# Fitting a minibinder to a histidine-rich face of 6-carboxy-5,6,7,8-tetrahydropterin synthase

A polar protein surface poses a chemical problem: covering it strips water from groups that then need new partners. This site on 6-carboxy-5,6,7,8-tetrahydropterin synthase, from Pseudomonadota, mixes histidines, acids and arginines with a few nonpolar side chains. A binder has to bury the nonpolar parts while keeping the polar ones satisfied.

Target sequence: MQFTVHQRFFFDAAHTLQREVEAAGSRRIHGHTYHAEISVAGPRDPETGMVIDLGHLRTRCAALREQLDHHLLDEVPGLGPATLENLCVFIATALADLRPAPSRVRVWREGVGDGCVLDL

Starting 72-residue minibinder: NRIRRIIEFLLRLIRIIRRRRGLRKVYIDFDNEDGRYMFFVYFESDDGDVGYLLFIRISDDKISIRLKPLRR

This is the structural model for those sequences.
Amino acid sequence: MQFTVHQRFFFDAAHTLQREVEAAGSRRIHGHTYHAEISVAGPRDPETGMVIDLGHLRTRCAALREQLDHHLLDEVPGLGPATLENLCVFIATALADLRPAPSRVRVWREGVGDGCVLDL
Amino acid sequence: NRIRRIIEFLLRLIRIIRRRRGLRKVYIDFDNEDGRYMFFVYFESDDGDVGYLLFIRISDDKISIRLKPLRR
């Protein structure tokens, strides 16, 4: 018997855009609300009844959120370009030590209407 | 009117930060999601060497503010 449990959070972050059509040296800041969902799949532990302790997952997600919320993503170490794909990878990497490890990371921008799923 | 009060608050905060930091260039981006307003305000010196990014999140009962200095 397999279950999938999840934790969601959101963060507000910005990133820079450099465009040739604008004057040289011009800088644009673009900000979004990002939503993240971290899924963990597996059987429940017969002793605890849990796939993973969701309280622990929540705490780990809160610490990760603090690295992203109210930040310029350009300056977040290890993220690279501020794409949805890179955010998924960054989040998955930050939580890779969990046991069971995340099975899926989804990041999306509700106001834009786009998103990315990383299956692990 | 709630939107008007939000705008007035933002303009006062921007004016204070701009005056205290001696910054002339201001760029604003805005997002809204189900009654939550997010403002992203970028301040920059004339030569672009110094900048600040101001994040403001306004919801029903909470205002969250962070000012982050940027270099180069």

The binder faced the site with four strands and a loop, and each mutant was made from, and compared with, the best design so far. All structures and outcomes below were computed, and none was checked by experiment.

## 1. Met38 to Leu

Met38, on the binder's second strand, lay against target Asp12. With leucine there, predicted affinity was about unchanged. The mutant could not be placed reliably on the target, however, so its contacts were unknown and the apparent tolerance was uncertain. Methionine was kept.

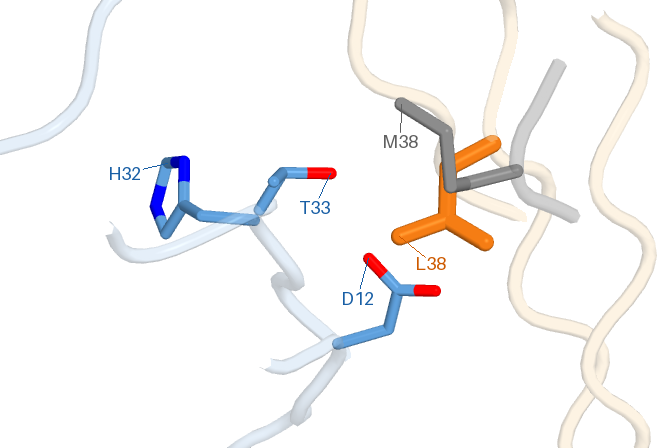
Binder Met38 to Leu near target Asp12, His32 and Thr33, with the old side chain in gray, the new one in orange and target residues in blue. These views use one predicted model apiece and draw its polar contacts as dashes; a bond that most other predictions lack is treated as absent in the text.

## 2. Phe55 to Leu

On the binder's third strand, Phe55 touched target Ala13, Ala14, His70 and His71. The leucine mutant was expected to be a weaker binder and was dropped. No dependable binding arrangement emerged, so the cause could only be guessed: a broad, flat ring may have covered these alanines and histidines better than a smaller, branched side chain.

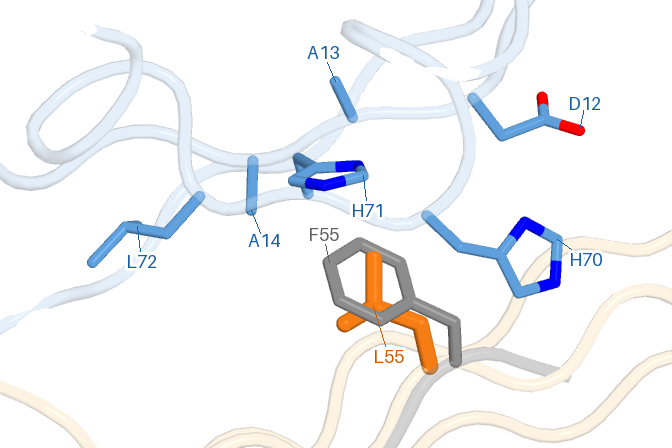
Binder Phe55 to Leu near target Ala13, Ala14, His70 and His71.

## 3. Arg36 to Lys

Arg36, on the binder's second strand, rested on target Phe10, formed a salt bridge with Asp12 and hydrogen-bonded to Thr33. Lysine was predicted to be tolerated, without any clear gain. It preserved all three interactions and also packed against target Thr33, suggesting that either long, positive side chain could do the job. Arginine stayed.

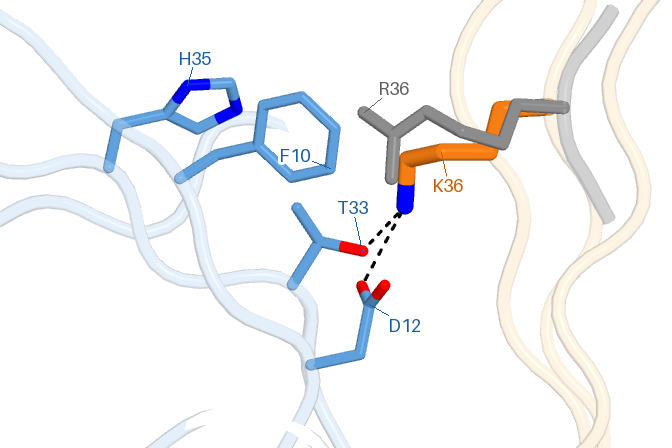
Binder Arg36 to Lys near target Phe10, Asp12 and Thr33.

## 4. Phe40 to Tyr

Farther along the same binder strand, Phe40 contacted target Asp12, Gly31 and His32. Adding a hydroxyl to its ring increased predicted affinity, and Tyr40 was carried forward.

The tyrosine lay against target Ala13, Ala14 and Gly31 and hydrogen-bonded to the backbone of His32. Elsewhere, binder Arg66 gained hydrogen bonds to target His71 and the Asp69 backbone, and the backbone of binder Arg71 gained one to target Glu75. Tyrosine probably suited this spot because it could cover small residues while offering a partner to the target's main chain.

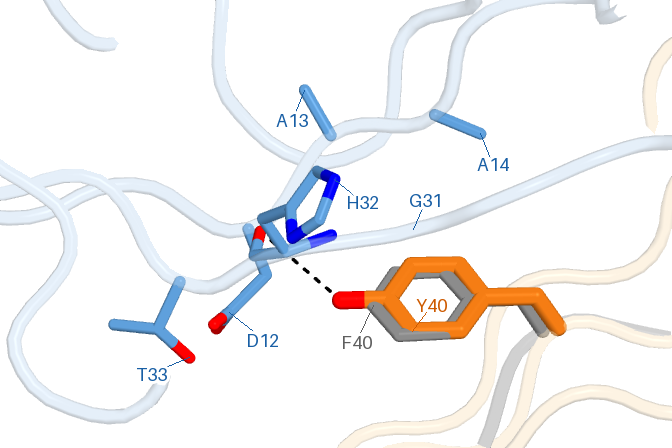
Binder Phe40 to Tyr near target Ala13, Ala14, Gly31 and His32.

## 5. Glu33 to Asp

Glu33, on the binder's first strand, hydrogen-bonded to target His35 and touched Thr33 and Glu110. Shortening it to aspartate was predicted to be damaging, so glutamate remained. The modelled complex was too uncertain to reveal new contacts. Since the charge was the same, lost reach toward target His35 was a plausible explanation.

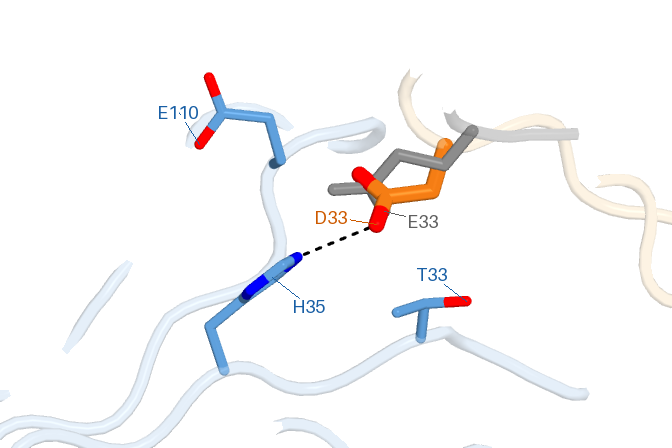
Binder Glu33 to Asp near target Thr33, His35 and Glu110.

## 6. Tyr42 to Leu

Tyr42, on the binder's second strand, leaned on target Arg27 and Ile29. The predicted effect of leucine was positive, and this mutant became the best design so far. Yet Leu42 only grazed target Ile29, and binder Glu33 lost its packing against target His35. The contacts did not explain the gain, though a smaller side chain may have let the surfaces fit more comfortably.

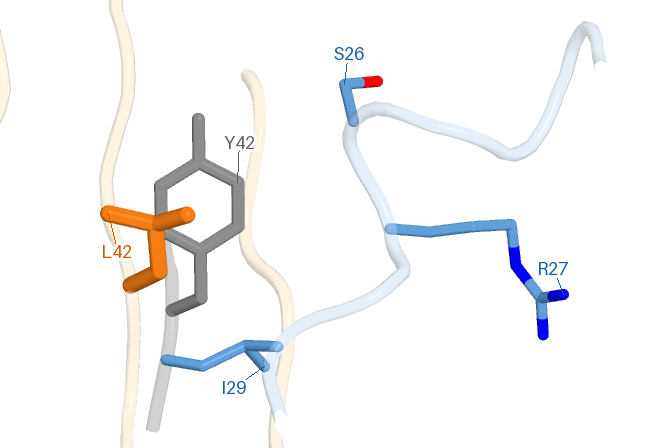
Binder Tyr42 to Leu near target Ser26, Arg27 and Ile29.

## 7. Tyr27 to Asp

On the binder's first strand, Tyr27 made only glancing contact with target Ser26, Arg27 and Ile29. Aspartate left predicted affinity about where it was. It packed against target Ile29 and hydrogen-bonded to that residue's backbone, while binder Asp29 came to rest on target His30. The cost of taking a carboxylate out of water may have offset these additions. The mutation was not kept from this mutant.

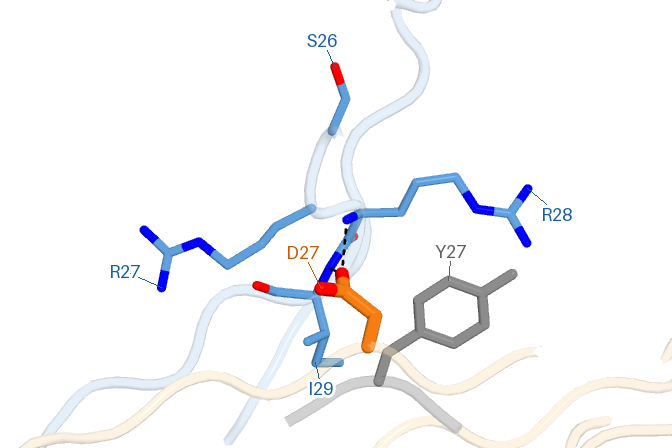
Binder Tyr27 to Asp near target Ser26, Arg27, Arg28 and Ile29.

## 8. Tyr27 to Gln, Glu33 to Thr and Leu70 to Tyr

Binder Tyr27 skimmed target Ser26, Arg27 and Ile29, while binder Glu33 touched target Thr33 and hydrogen-bonded to His35. Leu70, in the binder's loop, lay on target Leu72 and Glu75. With all three replaced, the mutant was expected to be a much weaker binder and was discarded.

Binder Gln27 hydrogen-bonded to the backbone of target Arg27, and binder Tyr70 bonded to that arginine while still touching target Leu72. The new threonine made little contact, and binder Asp34 took over bonding to target His35. Hydrogen bonds from binder Arg36 to target Thr33 and from the binder Arg71 backbone to target Glu75 disappeared. The new bonds apparently did not make up for the losses, but no single mutation could be blamed.

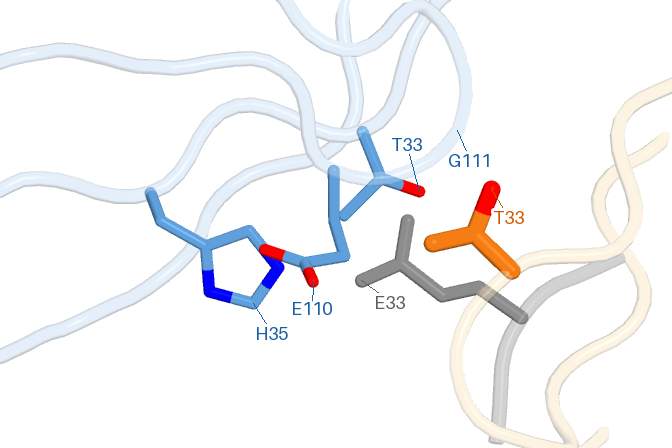
Binder Glu33 to Thr near target Thr33, His35, Glu110 and Gly111.

## 9. Arg71 to Lys

Arg71, in the binder's loop, packed against target Glu75 and hydrogen-bonded to it through its own backbone. The predicted effect of lysine was neutral. Both contacts survived, which made sense for a similar side chain and a bond supplied by the main chain. Binder Glu33 also regained packing on target His35, but the best design so far stood.

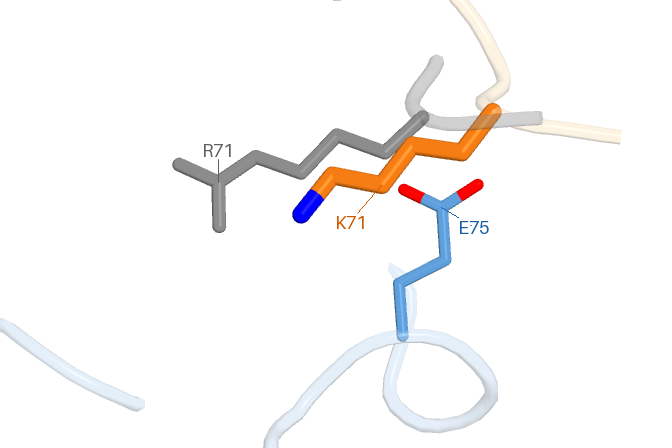
Binder Arg71 to Lys beside target Glu75.

## 10. Leu70 to Ile

The neighbouring binder residue, Leu70, touched target Leu72 and Glu75. Its isomer isoleucine was predicted to be tolerated. Ile70 stayed on target Leu72, although neither it nor binder Arg71 packed against target Glu75 any longer. That packing therefore seemed to contribute little. With nothing gained, leucine was retained.

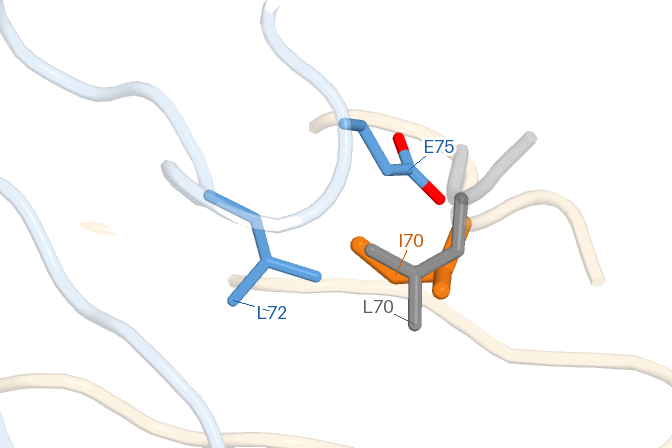
Binder Leu70 to Ile near target Leu72 and Glu75.

## 11. Glu33 to Gln, Arg66 to Glu and Pro69 to Leu

Binder Glu33 contacted target Thr33 and bonded to His35. On the binder's fourth strand, Arg66 lay against target His70, and Pro69 brushed target Glu75. Predicted affinity decreased when the three were mutated together, and none of these mutations was kept.

Binder Gln33 preserved the bond to target His35 and packed on Glu110 and Gly111. Binder Glu66 still touched target His70, whereas binder Leu69 had no lasting contact. Some packing appeared elsewhere, but binder Arg36, Phe55 and Arg57 lost theirs on target Phe10, Ala14 and His70, respectively. Placing an acid near target Asp69 might have hurt, as might the other two mutations; their effects could not be separated.

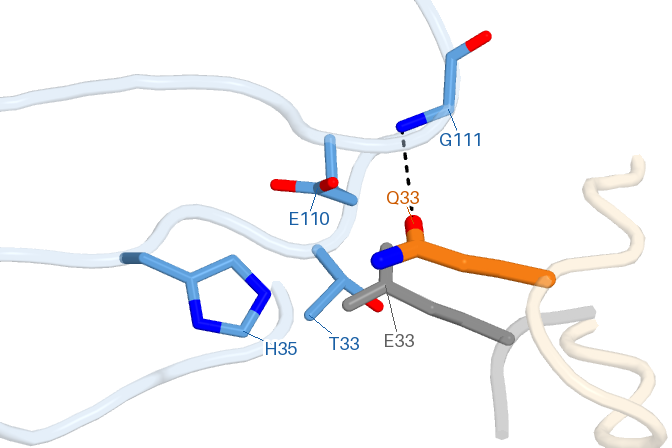
Binder Glu33 to Gln near target Thr33, His35, Glu110 and Gly111.

## 12. Glu33 to Leu

Here binder Glu33, with its contact to target Thr33 and hydrogen bond to His35, was exchanged for a nonpolar residue. The predicted effect was negative, and glutamate was again retained. Leu33 packed only on target Glu110 and could not hydrogen-bond to the histidine. Together with the aspartate result, this suggested that the position needed both length and a polar tip.

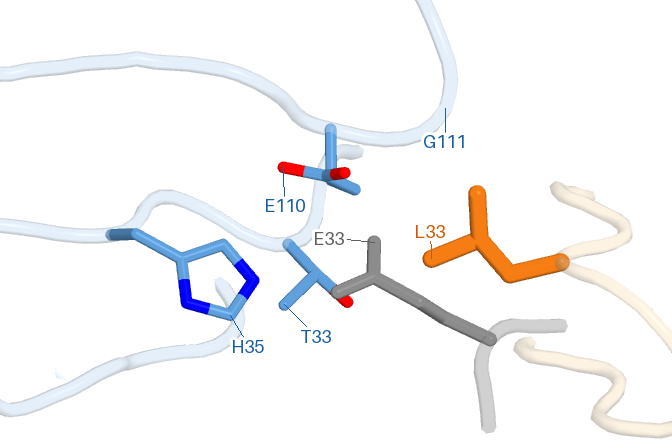
Binder Glu33 to Leu near target Thr33, His35, Glu110 and Gly111.

## 13. Tyr27 to Asp, Ser64 to Val and Arg71 to Lys

Binder Tyr27 lightly touched target Ser26, Arg27 and Ile29, and Ser64, on the binder's fourth strand, just reached target His70. Binder Arg71 held target Glu75 through packing and a backbone hydrogen bond. The combination was predicted to be advantageous, and all three mutations were carried forward.

Binder Asp27 contacted target Ile29 as in the earlier single mutant, but now also formed a salt bridge with target Arg28, which gained a hydrogen bond from the binder Ile28 backbone. Binder Lys71 kept its backbone bond, and binder Val64 had no persistent target contact. Binder Arg36 lost contacts with target Phe10 and Thr33.

The aspartate and lysine had each been neutral alone. Valine favors strands and might have steadied the binder, but it was never tried by itself, so the credit belonged to the combination.

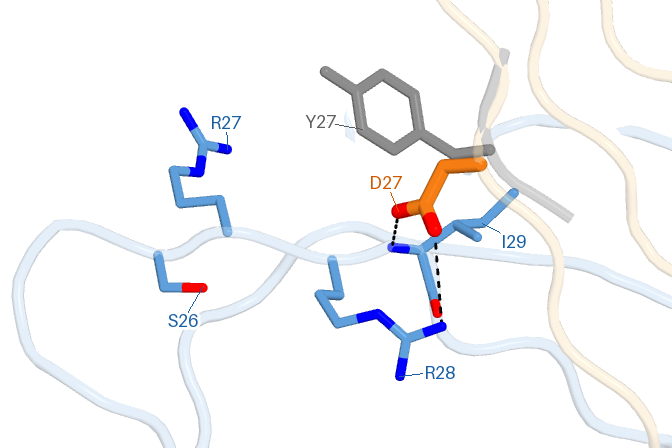
Binder Tyr27 to Asp near target Ser26, Arg27, Arg28 and Ile29.

## 14. Asn32 to Ile

Asn32, on the binder's first strand, was only marginally in contact with target Gly111. Isoleucine was predicted to be damaging and was not adopted. It found no stable partner on the target, while binder Asp27 and Ile28 lost their bonds to target Arg28 and binder Arg57 lost one to target Thr33. These distant losses suggested an indirect effect, perhaps on how the strand sat.

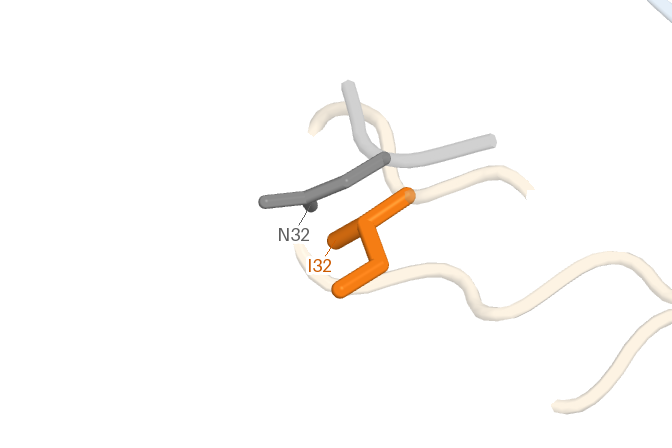
Binder Asn32 to Ile, with no target residue close enough to be drawn.

## 15. Met38 to Ser

By this stage, binder Met38 only brushed target Asp12 and Thr33. Predicted affinity fell with serine, so methionine stayed. Ser38 made the same faint contacts. Binder Tyr40 gained packing on target Ala14, and the binder Ile28 backbone lost its bond to target Arg28. Local contacts gave no clear reason for the decline. Given the apparent tolerance of leucine, nonpolar bulk here may have supported neighbouring binder side chains.

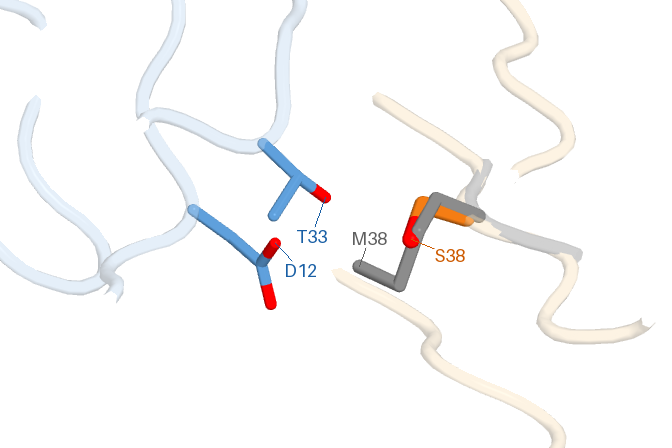
Binder Met38 to Ser near target Asp12 and Thr33.

## 16. Leu53 to Tyr

Leu53, on the binder's third strand, touched only target Leu72. The tyrosine mutant was expected to be a stronger binder and was kept.

Tyr53 maintained that contact and extended to target Ala14, Ile29 and His71. Binder Arg36 also recovered its interactions with target Phe10, Asp12 and Thr33, although the first strand lost some contacts through binder Ile28 and Glu33. The larger ring probably filled space that leucine had left open, joining several mostly nonpolar surfaces.

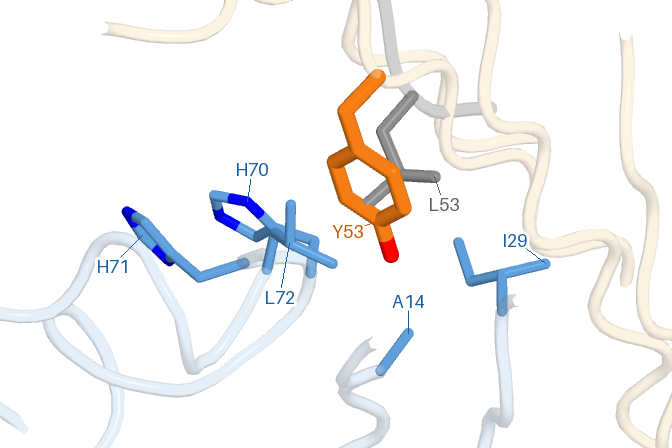
Binder Leu53 to Tyr near target Ala14, Ile29, His71 and Leu72.

## The final design

The best design overall carried Tyr27 to Asp, Phe40 to Tyr, Tyr42 to Leu, Leu53 to Tyr, Ser64 to Val and Arg71 to Lys. Its predicted affinity was far higher than that of the starting design, and its interface was modelled with confidence.

Final sequence: NRIRRIIEFLLRLIRIIRRRRGLRKVDIDFDNEDGRYMFYVLFESDDGDVGYYLFIRISDDKIVIRLKPLKR

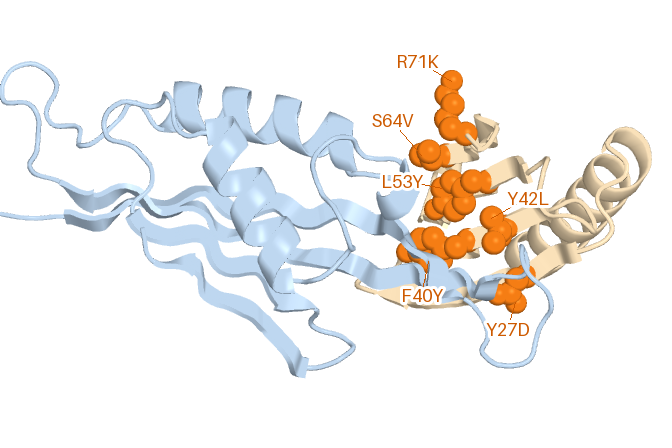
The final complex, with the target in pale blue, the binder in pale orange and side chains that differ from the start as orange spheres.

## What this target wanted from a binder

The predictions favored an aromatic centre. Binder Tyr40 and Tyr53 covered the patch formed by target Ala13, Ala14, Ile29, Gly31, His71 and Leu72, with binder Phe55 alongside on target Asp12 and His70. Bigger was not always better: at binder position 42, beside target Ile29, leucine was preferred to tyrosine.

Around that centre, the predictions favored well-matched polar groups. Binder Arg36 and Arg57 paired with target Asp12, and the latter also with Asp69; lysine served equally at position 36. Binder Glu33 reached target His35, and binder Glu44 paired with target Arg27. Binder Asp27 and Asp29 bonded to the target backbone at Ile29 and Gly31, though Asp27 was favored only together with Val64 and Lys71. Binder positions 70 and 71, near target Glu75, accepted conservative swaps.

The predictions argued against shortening binder Glu33 or making it nonpolar, replacing the Phe55 ring with leucine, shrinking Met38 to serine, or putting isoleucine at position 32. The last two showed that even residues with little direct contact could matter to predicted binding.